A lysine on one of the target's strands stands out in this site, with glutamates from the antibody's heavy chain and a tyrosine from its light chain converging on it. The target is a tRNA-splicing endonuclease subunit Sen15 domain-containing protein from Glomeromycetes, and the binder is an antibody Fv. Every structure and outcome here is computed, and none is measured.

Target sequence: MRTMNVISALEQITPFCEKYPQSATHLSQVYLDLTKAKAWKEVKVIEIEPLQRCVIFGNANTETETQIIVPCSSSESWSIERITLLFSSLQSFLNKPSYKSVTLAITFPDSTVVYYKVHEGIVPPTNNCVG

Starting design: VH: EVQLVESGGGLVQPGGSLRLSCAASGFTISDYEIHWVRQAPGKGLEWVGLIIPKEEIMIYDPKFQDRATISADNSKNTAYLQMNSLRAEDTAVYYCARESENALDYWGQGTLVTVSS VL: DIQMTQSPSSLSASVGDRVTITCRASRDIGKQLNWYQQKPGKAPKVLIYYADELEEGVPSRFSGSGSGTDYTLTISSLQPEDFATYYCLQSLSYPYTFGQGTKVEIK

Co-folded model of the target and the binder:
Amino acid sequence: MRTMNVISALEQITPFCEKYPQSATHLSQVYLDLTKAKAWKEVKVIEIEPLQRCVIFGNANTETETQIIVPCSSSESWSIERITLLFSSLQSFLNKPSYKSVTLAITFPDSTVVYYKVHEGIVPPTNNCVG
Amino acid sequence: EVQLVESGGGLVQPGGSLRLSCAASGFTISDYEIHWVRQAPGKGLEWVGLIIPKEEIMIYDPKFQDRATISADNSKNTAYLQMNSLRAEDTAVYYCARESENALDYWGQGTLVTVSS
Amino acid sequence: DIQMTQSPSSLSASVGDRVTITCRASRDIGKQLNWYQQKPGKAPKVLIYYADELEEGVPSRFSGSGSGTDYTLTISSLQPEDFATYYCLQSLSYPYTFGQGTKVEIK
């Protein structure tokens, strides 16, 4: 259904890229990876203004758990403080009392996207991401 | 046939609370977003908030954040809106609506809440 | 919040007239705009989604256009059942926000 709508899909996320240009490339790459390459059934971009970035609600099909996907660069560092801020901002904005995990969607210069689940209170590996 | 039916409206005193129900039939609410929209007499439409029942995610217009609670009971296929600390300006018809493809495609008939001093 | 400015606030028209209603967003909303029709005492009904997609069952005399910040609803030949209040809604980001409404009345 959505594979023929690449131009329309990019148009729908352009306002998010315009508002948050520092993460626009990562958002676009991850959005297309989820909608086109993985053909996820439900993909919705959400502005999280306290974080000054967007996240994506993603669901591969109706039988799987919806994930909160955080598009980011392989060059970003994710300290305990940043992870804590991420979870607290999401909990406050979405009014959900606790998220057990979110998924970092880590983009690389070669257009590879790696998905890494992060649990609240757990520090990511020292190399920032698992490849 | 997709239907949404609101109930629970009526007369409420200032400072009181309202608890509205939105009973859905013809679809499963946990597959959709359920929104609450209100309309004061003779005024325009005002978005209150939503729930994604499957995820237990609630998002509110900031002006209602401190006194509104949206919830759902998936076993009853029903969503709820609770508002506290009511004022005269909360007098409105309250609608629930389903979102599909970025649009509110089905709406209930609305339930009137009157807040009078 | 994204503010939606709708104009005119009201208009008078005759059956058969071409009617145009505009909606301006305070920022680019990427065609994530709906149009709703509401008759007195009734719930709103969606006419147009994604700025220009006609909802199933809506008469073809209704059309939408626009991009970026400026959007238009057009009724090509007004019918008696079209006298109503029309609202735009941006569905790009939360909170969702409606325009103030346009009341279409009999001349």

HC and LC mark the binder's heavy and light chain residues; all others are the target's. Numbering is sequential along each chain. Each candidate is built on the best design so far, called the template.

## Candidate 1

Q: HC Met58 hydrogen-bonds through its backbone to Leu94 and Asn95 and rests against Asn95, while LC Gly30 grazes Glu11, Gln12 and Pro15. In which direction do HC Met58→Phe and LC Gly30→Ala push predicted binding?

A: Sharply downward, so the template stays. The complex cannot be modelled reliably. Both swaps add bulk, and either might crowd its loop.

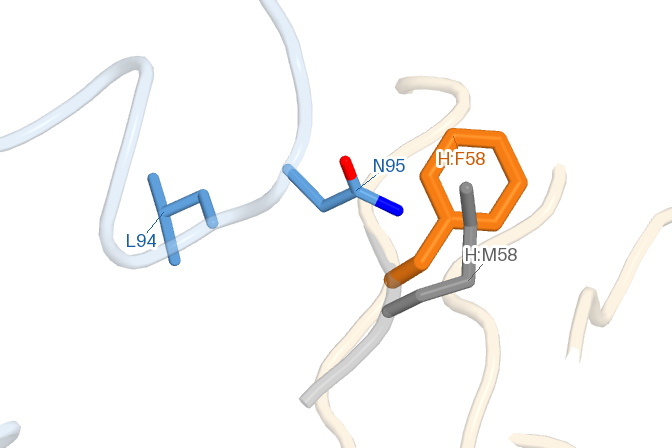
HC Met58→Phe beside Leu94 and Asn95, with the old side chain gray, the new one orange and target residues blue. Throughout, dashed lines are the polar contacts of just the one model drawn; only those that persist from model to model count as bonds in the text.

## Candidate 2

Q: HC Ile57 nestles against Phe57 and Leu94, and LC Asp28 lies near the similarly charged Glu18. Are HC Ile57→Met and LC Asp28→Tyr predicted gain-of-affinity swaps?

A: No, predicted affinity falls steeply, and both are dropped. No dependable binding geometry emerges. Flexible methionine may fit the hydrophobic patch less well than branched isoleucine, or tyrosine may be too large.

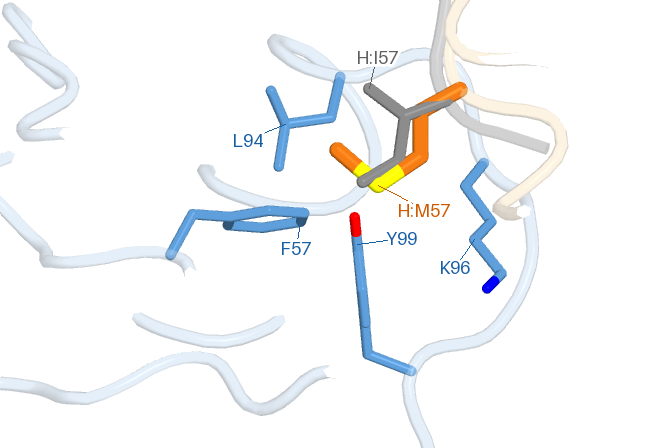
HC Ile57→Met with target Phe57, Leu94, Lys96 and Tyr99.

## Candidate 3

Q: HC Glu55 hydrogen-bonds to Thr66 and, through its backbone, Lys96. LC Tyr94 leans on Ile46 and hydrogen-bonds to the strand lysine, Lys44. What would you expect HC Glu55→Gln and LC Tyr94→Phe to do to binding, if anything?

A: Probably weaken it greatly, so the template holds. The binder's placement becomes uncertain, leaving no contacts to show whether the lost charge or the lost hydroxyl matters.

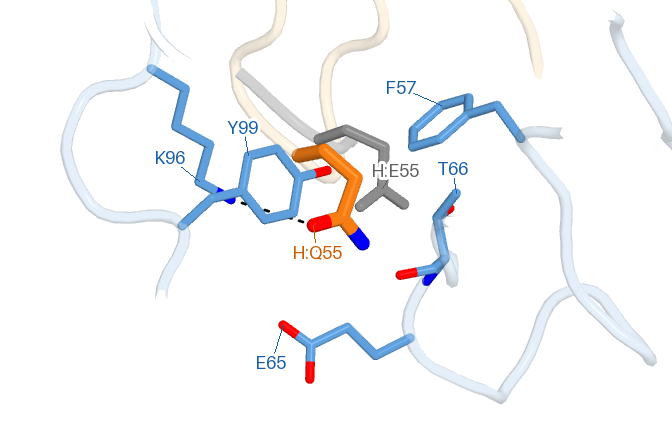
HC Glu55→Gln with target Glu65, Thr66 and Lys96.

## Candidate 4

Q: HC Asn102 in CDR-H3 has no lasting target contact, and LC Tyr96 in CDR-L3 only brushes Lys44. Where does the HC Asn102→Lys, LC Tyr96→Trp variant land relative to the template?

A: Above it in the predictions, and it becomes the template. Neither new residue holds the target steadily, though LC Asp28 now rests on Glu18. The contacts do not clearly explain the gain, which may come indirectly from loop positioning.

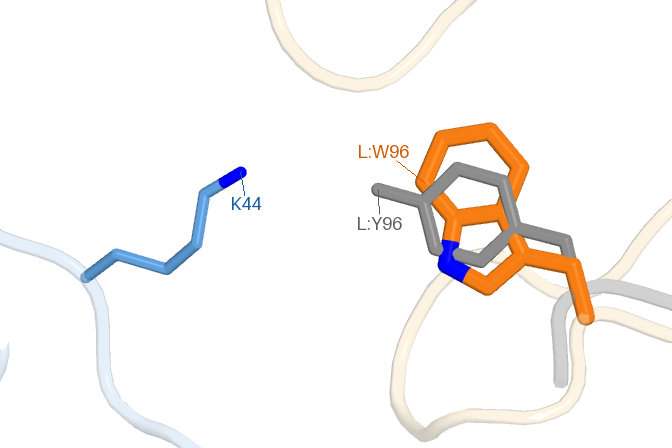
LC Tyr96→Trp with target Lys44.

## Candidate 5

Q: HC Ile59 lies against Phe93 and Leu94, while LC Tyr50 skims Arg2, Ser8, Glu11 and Gln12. Would HC Ile59→Pro and LC Tyr50→Ser be expected to raise or lower binding?

A: Neither; it likely stays about the same, and the template is kept. Proline just reaches Leu94, serine makes no persistent contact, and LC Tyr94 loses its hydrogen bond to Lys44. Neither the old side chains nor that bond appears essential here.

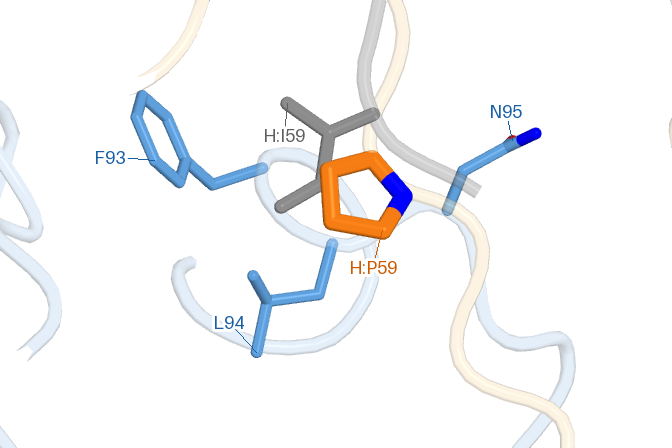
HC Ile59→Pro with target Phe93, Leu94 and Asn95.

## Candidate 6

Q: LC Gln32 hydrogen-bonds to the Gln12 backbone, and LC Tyr94 engages Lys44 and Ile46. In which direction do LC Gln32→Arg and LC Tyr94→Phe push predicted binding?

A: Far downward, and neither is kept. There is no trustworthy model of the complex. Arginine may be too long to sit against the helix, but phenylalanine, shared with candidate 3, is also suspect.

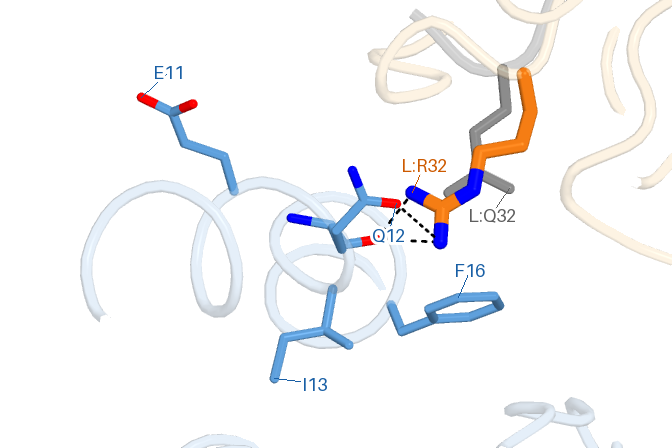
LC Gln32→Arg with target Glu11, Gln12, Ile13 and Phe16.

## Candidate 7

Q: In CDR-H2, HC Ile57 covers Phe57 and Leu94, and HC Ile59 covers Phe93 and Leu94. Are HC Ile57→Lys and HC Ile59→Val predicted gain-of-affinity swaps?

A: No, they greatly reduce predicted affinity, and the template stands. The binder finds no convincing position. Since HC position 59 tolerates proline, the likelier cause is lysine's charge against a hydrophobic surface.

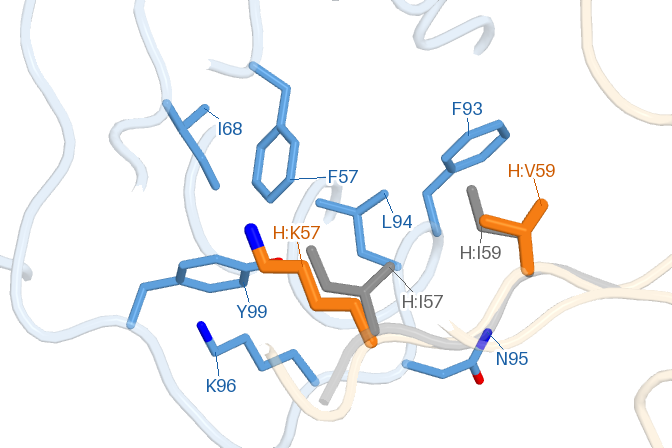
HC Ile57→Lys and HC Ile59→Val, overlaid on the template's pose, with target Phe57, Phe93 and Leu94.

## Candidate 8

Q: In CDR-L1, LC Ile29 lightly touches Pro15, and LC Gln32 bonds to the Gln12 backbone. What would you expect LC Ile29→Val and LC Gln32→Leu to do to binding?

A: Probably weaken it severely, so both are discarded. The modelled complex is too doubtful to read. Leucine's side chain cannot hydrogen-bond, which may explain the loss, although valine could also unsettle the loop.

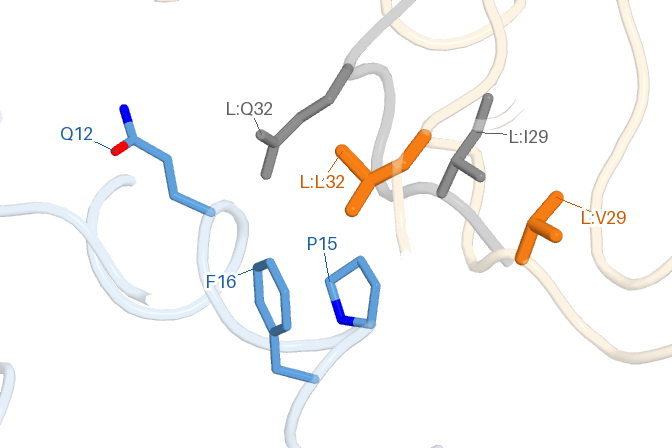
LC Gln32→Leu and LC Ile29→Val with target Gln12, Pro15 and Phe16.

## Candidate 9

Q: HC Glu55 contacts Thr66 and Lys96, while the framework residue LC Tyr49 has no regular target partner. Where does the HC Glu55→Asp, LC Tyr49→Glu variant land relative to the template?

A: Above it, by prediction, and both swaps carry forward. Aspartate retains the hydrogen bonds and also bonds to the Thr66 backbone, despite nearby Glu65. HC Lys54 gains a bond to the Thr64 backbone, while HC Ile57 slips off Phe57. LC Glu49 makes no steady contact. The shorter acid may seat CDR-H2 differently, or the added LC charge may help at a distance; their effects cannot be separated.

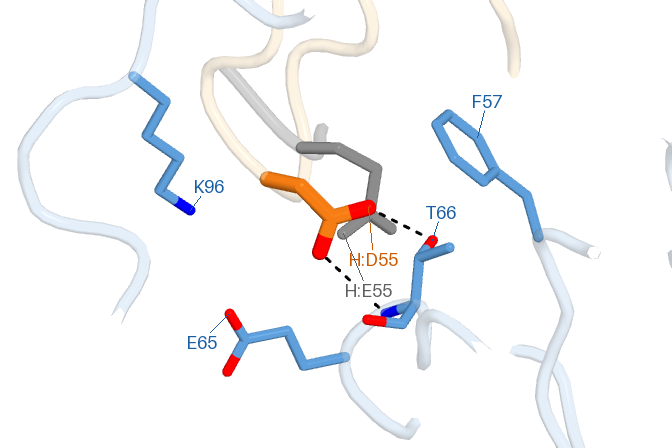
HC Glu55→Asp with target Phe57, Glu65, Thr66 and Lys96.

## Candidate 10

Q: LC Tyr50 grazes Gln12, and LC Tyr94 meets Lys44 and Ile46. Would LC Tyr50→Val and LC Tyr94→Leu be expected to raise or lower binding?

A: Lower it substantially, most likely, so the template remains. No reliable complex is predicted. Serine is tolerated at LC position 50 in candidate 5, so suspicion falls again on losing LC Tyr94, whose flat ring and polar tip leucine cannot mimic.

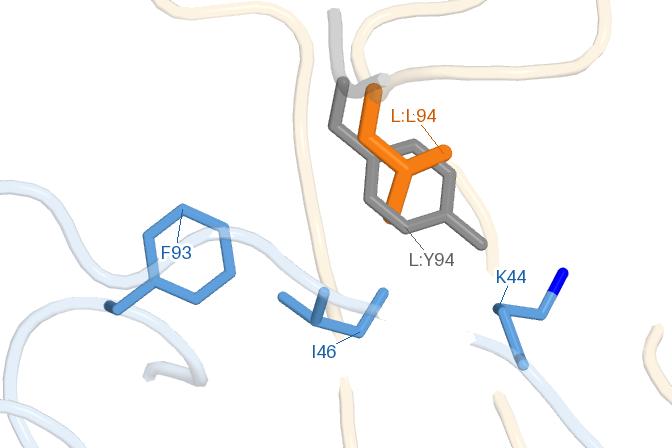
LC Tyr94→Leu with target Lys44, Ile46 and Phe93.

## Candidate 11

Q: HC Glu101 rests on Met1 and forms a salt bridge with Arg2, while LC Gln32 bonds to the Gln12 backbone. In which direction do HC Glu101→Asp and LC Gln32→His push predicted binding?

A: Nowhere much; it stays put, as does the template. Aspartate trades the old contacts for a hydrogen bond to the Met1 backbone, and histidine preserves the Gln12 bond. Set beside arginine and leucine, this suggests LC position 32 suits a medium-sized hydrogen-bond donor.

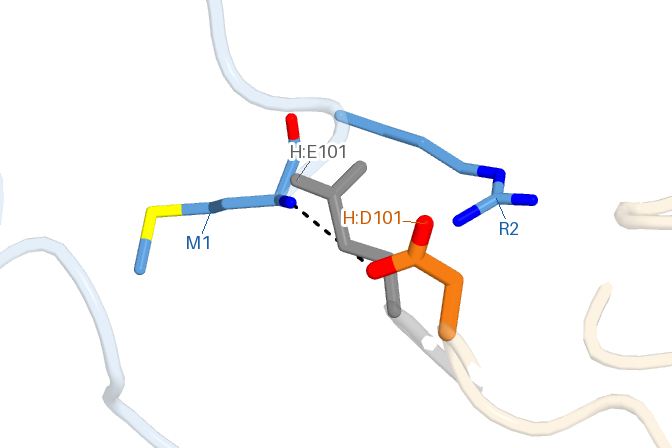
HC Glu101→Asp with target Met1 and Arg2.

## Candidate 12

Q: HC Asp55 bonds to Thr66 and Lys96 near Glu65. LC Arg27 forms a salt bridge with Glu47, bonds to the Pro15 backbone and lies against the like-charged Lys19. Are HC Asp55→Leu and LC Arg27→Lys predicted gain-of-affinity swaps?

A: No, computed affinity drops heavily, and neither is adopted. The binding arrangement is unresolved. Leucine may suit the polar loop poorly, and lysine may fail to span the partners that arginine's broad tip reaches.

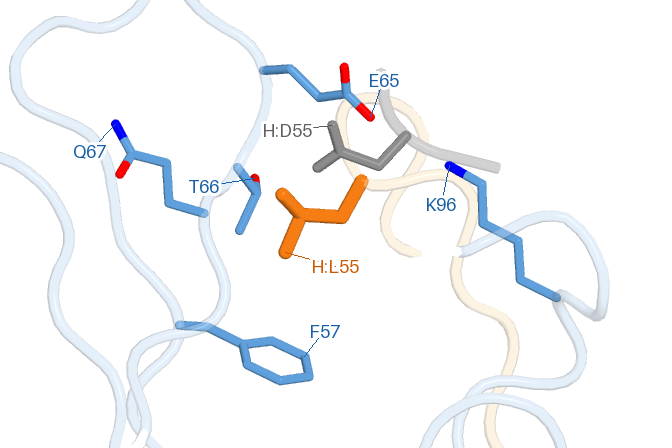
HC Asp55→Leu, overlaid on the template's pose, with target Glu65, Thr66 and Lys96.

## Candidate 13

Q: Neither HC Ala103 in CDR-H3 nor LC Glu53 in CDR-L2 consistently touches the target. Where does the HC Ala103→Ile, LC Glu53→Ser variant land relative to the template?

A: Above it, as modelled, making it the new template. Isoleucine presses against Arg2, and serine brushes Val6. HC Asp105 gains a salt bridge to Arg2, HC Lys102 meets Lys44, and HC Ile57 regains Phe57, while LC Tyr94 loses its Lys44 bond. Added bulk plausibly helps enclose the target's N-terminus, though serine may contribute too.

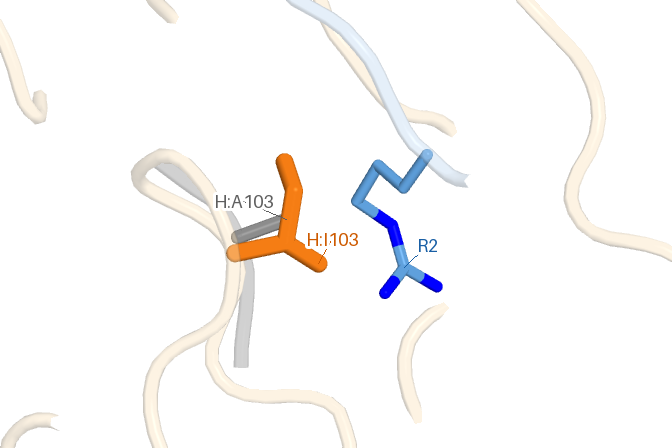
HC Ala103→Ile with target Arg2.

## Candidate 14

Q: HC Asp55 holds Thr66 and Lys96 close to Glu65, and LC Glu55 forms a salt bridge with Arg2. Would HC Asp55→Gln and LC Glu55→Asp be expected to raise or lower binding?

A: Neither; it likely changes little, and the template is retained. LC Asp55 keeps the salt bridge. Glutamine still lies against Thr66 and keeps the backbone bond to Lys96; relief of Glu65 repulsion may offset the lost Thr66 hydrogen bonds. This tolerance points toward LC Tyr94→Phe as the trouble in candidate 3, although the templates differ.

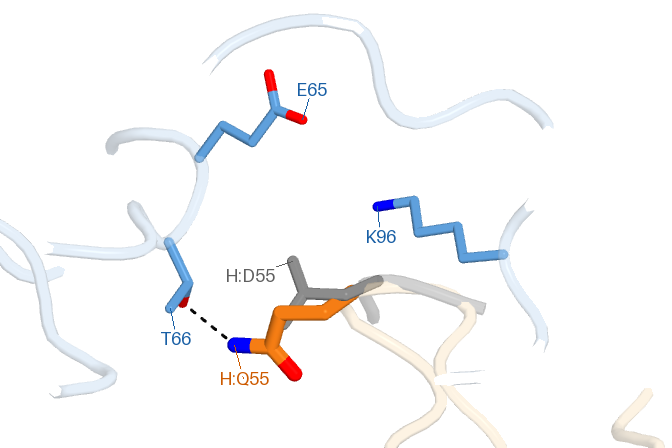
HC Asp55→Gln with target Glu65, Thr66 and Lys96.

## What the target favors

Candidate 13 is the best design, predicted to bind far better than the start. It carries HC Glu55→Asp, HC Asn102→Lys, HC Ala103→Ile, LC Tyr49→Glu, LC Glu53→Ser and LC Tyr96→Trp.

Final design: VH: EVQLVESGGGLVQPGGSLRLSCAASGFTISDYEIHWVRQAPGKGLEWVGLIIPKDEIMIYDPKFQDRATISADNSKNTAYLQMNSLRAEDTAVYYCARESEKILDYWGQGTLVTVSS VL: DIQMTQSPSSLSASVGDRVTITCRASRDIGKQLNWYQQKPGKAPKVLIEYADSLEEGVPSRFSGSGSGTDYTLTISSLQPEDFATYYCLQSLSYPWTFGQGTKVEIK

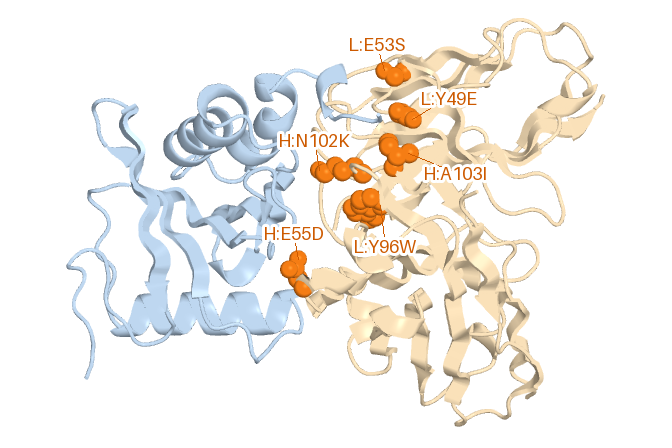
The whole final complex, with the target pale blue, the binder pale orange and side chains that differ from the start as orange spheres.

The predictions favor preserving the core and building at its edge. At the core, HC Glu33 and HC Glu99 pair with Lys44, and hydrophobic HC Ile52, HC Ile57 and HC Ile59 cover the patch formed by Phe57, Phe93 and Leu94. HC Met58 supplies backbone bonds, and LC Tyr94 sits on Ile46 and Phe93. Tyrosine seems preferred there even though its Lys44 bond is dispensable. Polar side chains of modest size suit HC position 55 and LC position 32, and LC Arg27 links Pro15 with Glu47.

At the edge, the favored design surrounds Arg2 with the acids HC Asp105, LC Glu49 and LC Glu55, plus the nonpolar bulk of HC Ile103.

Because the swaps come in pairs, individual blame remains an inference. Still, the predictions argue against replacing LC Tyr94 or HC Ile57, putting leucine at HC position 55 or LC position 32, lengthening the latter to arginine, or enlarging HC Met58 and LC Gly30 together.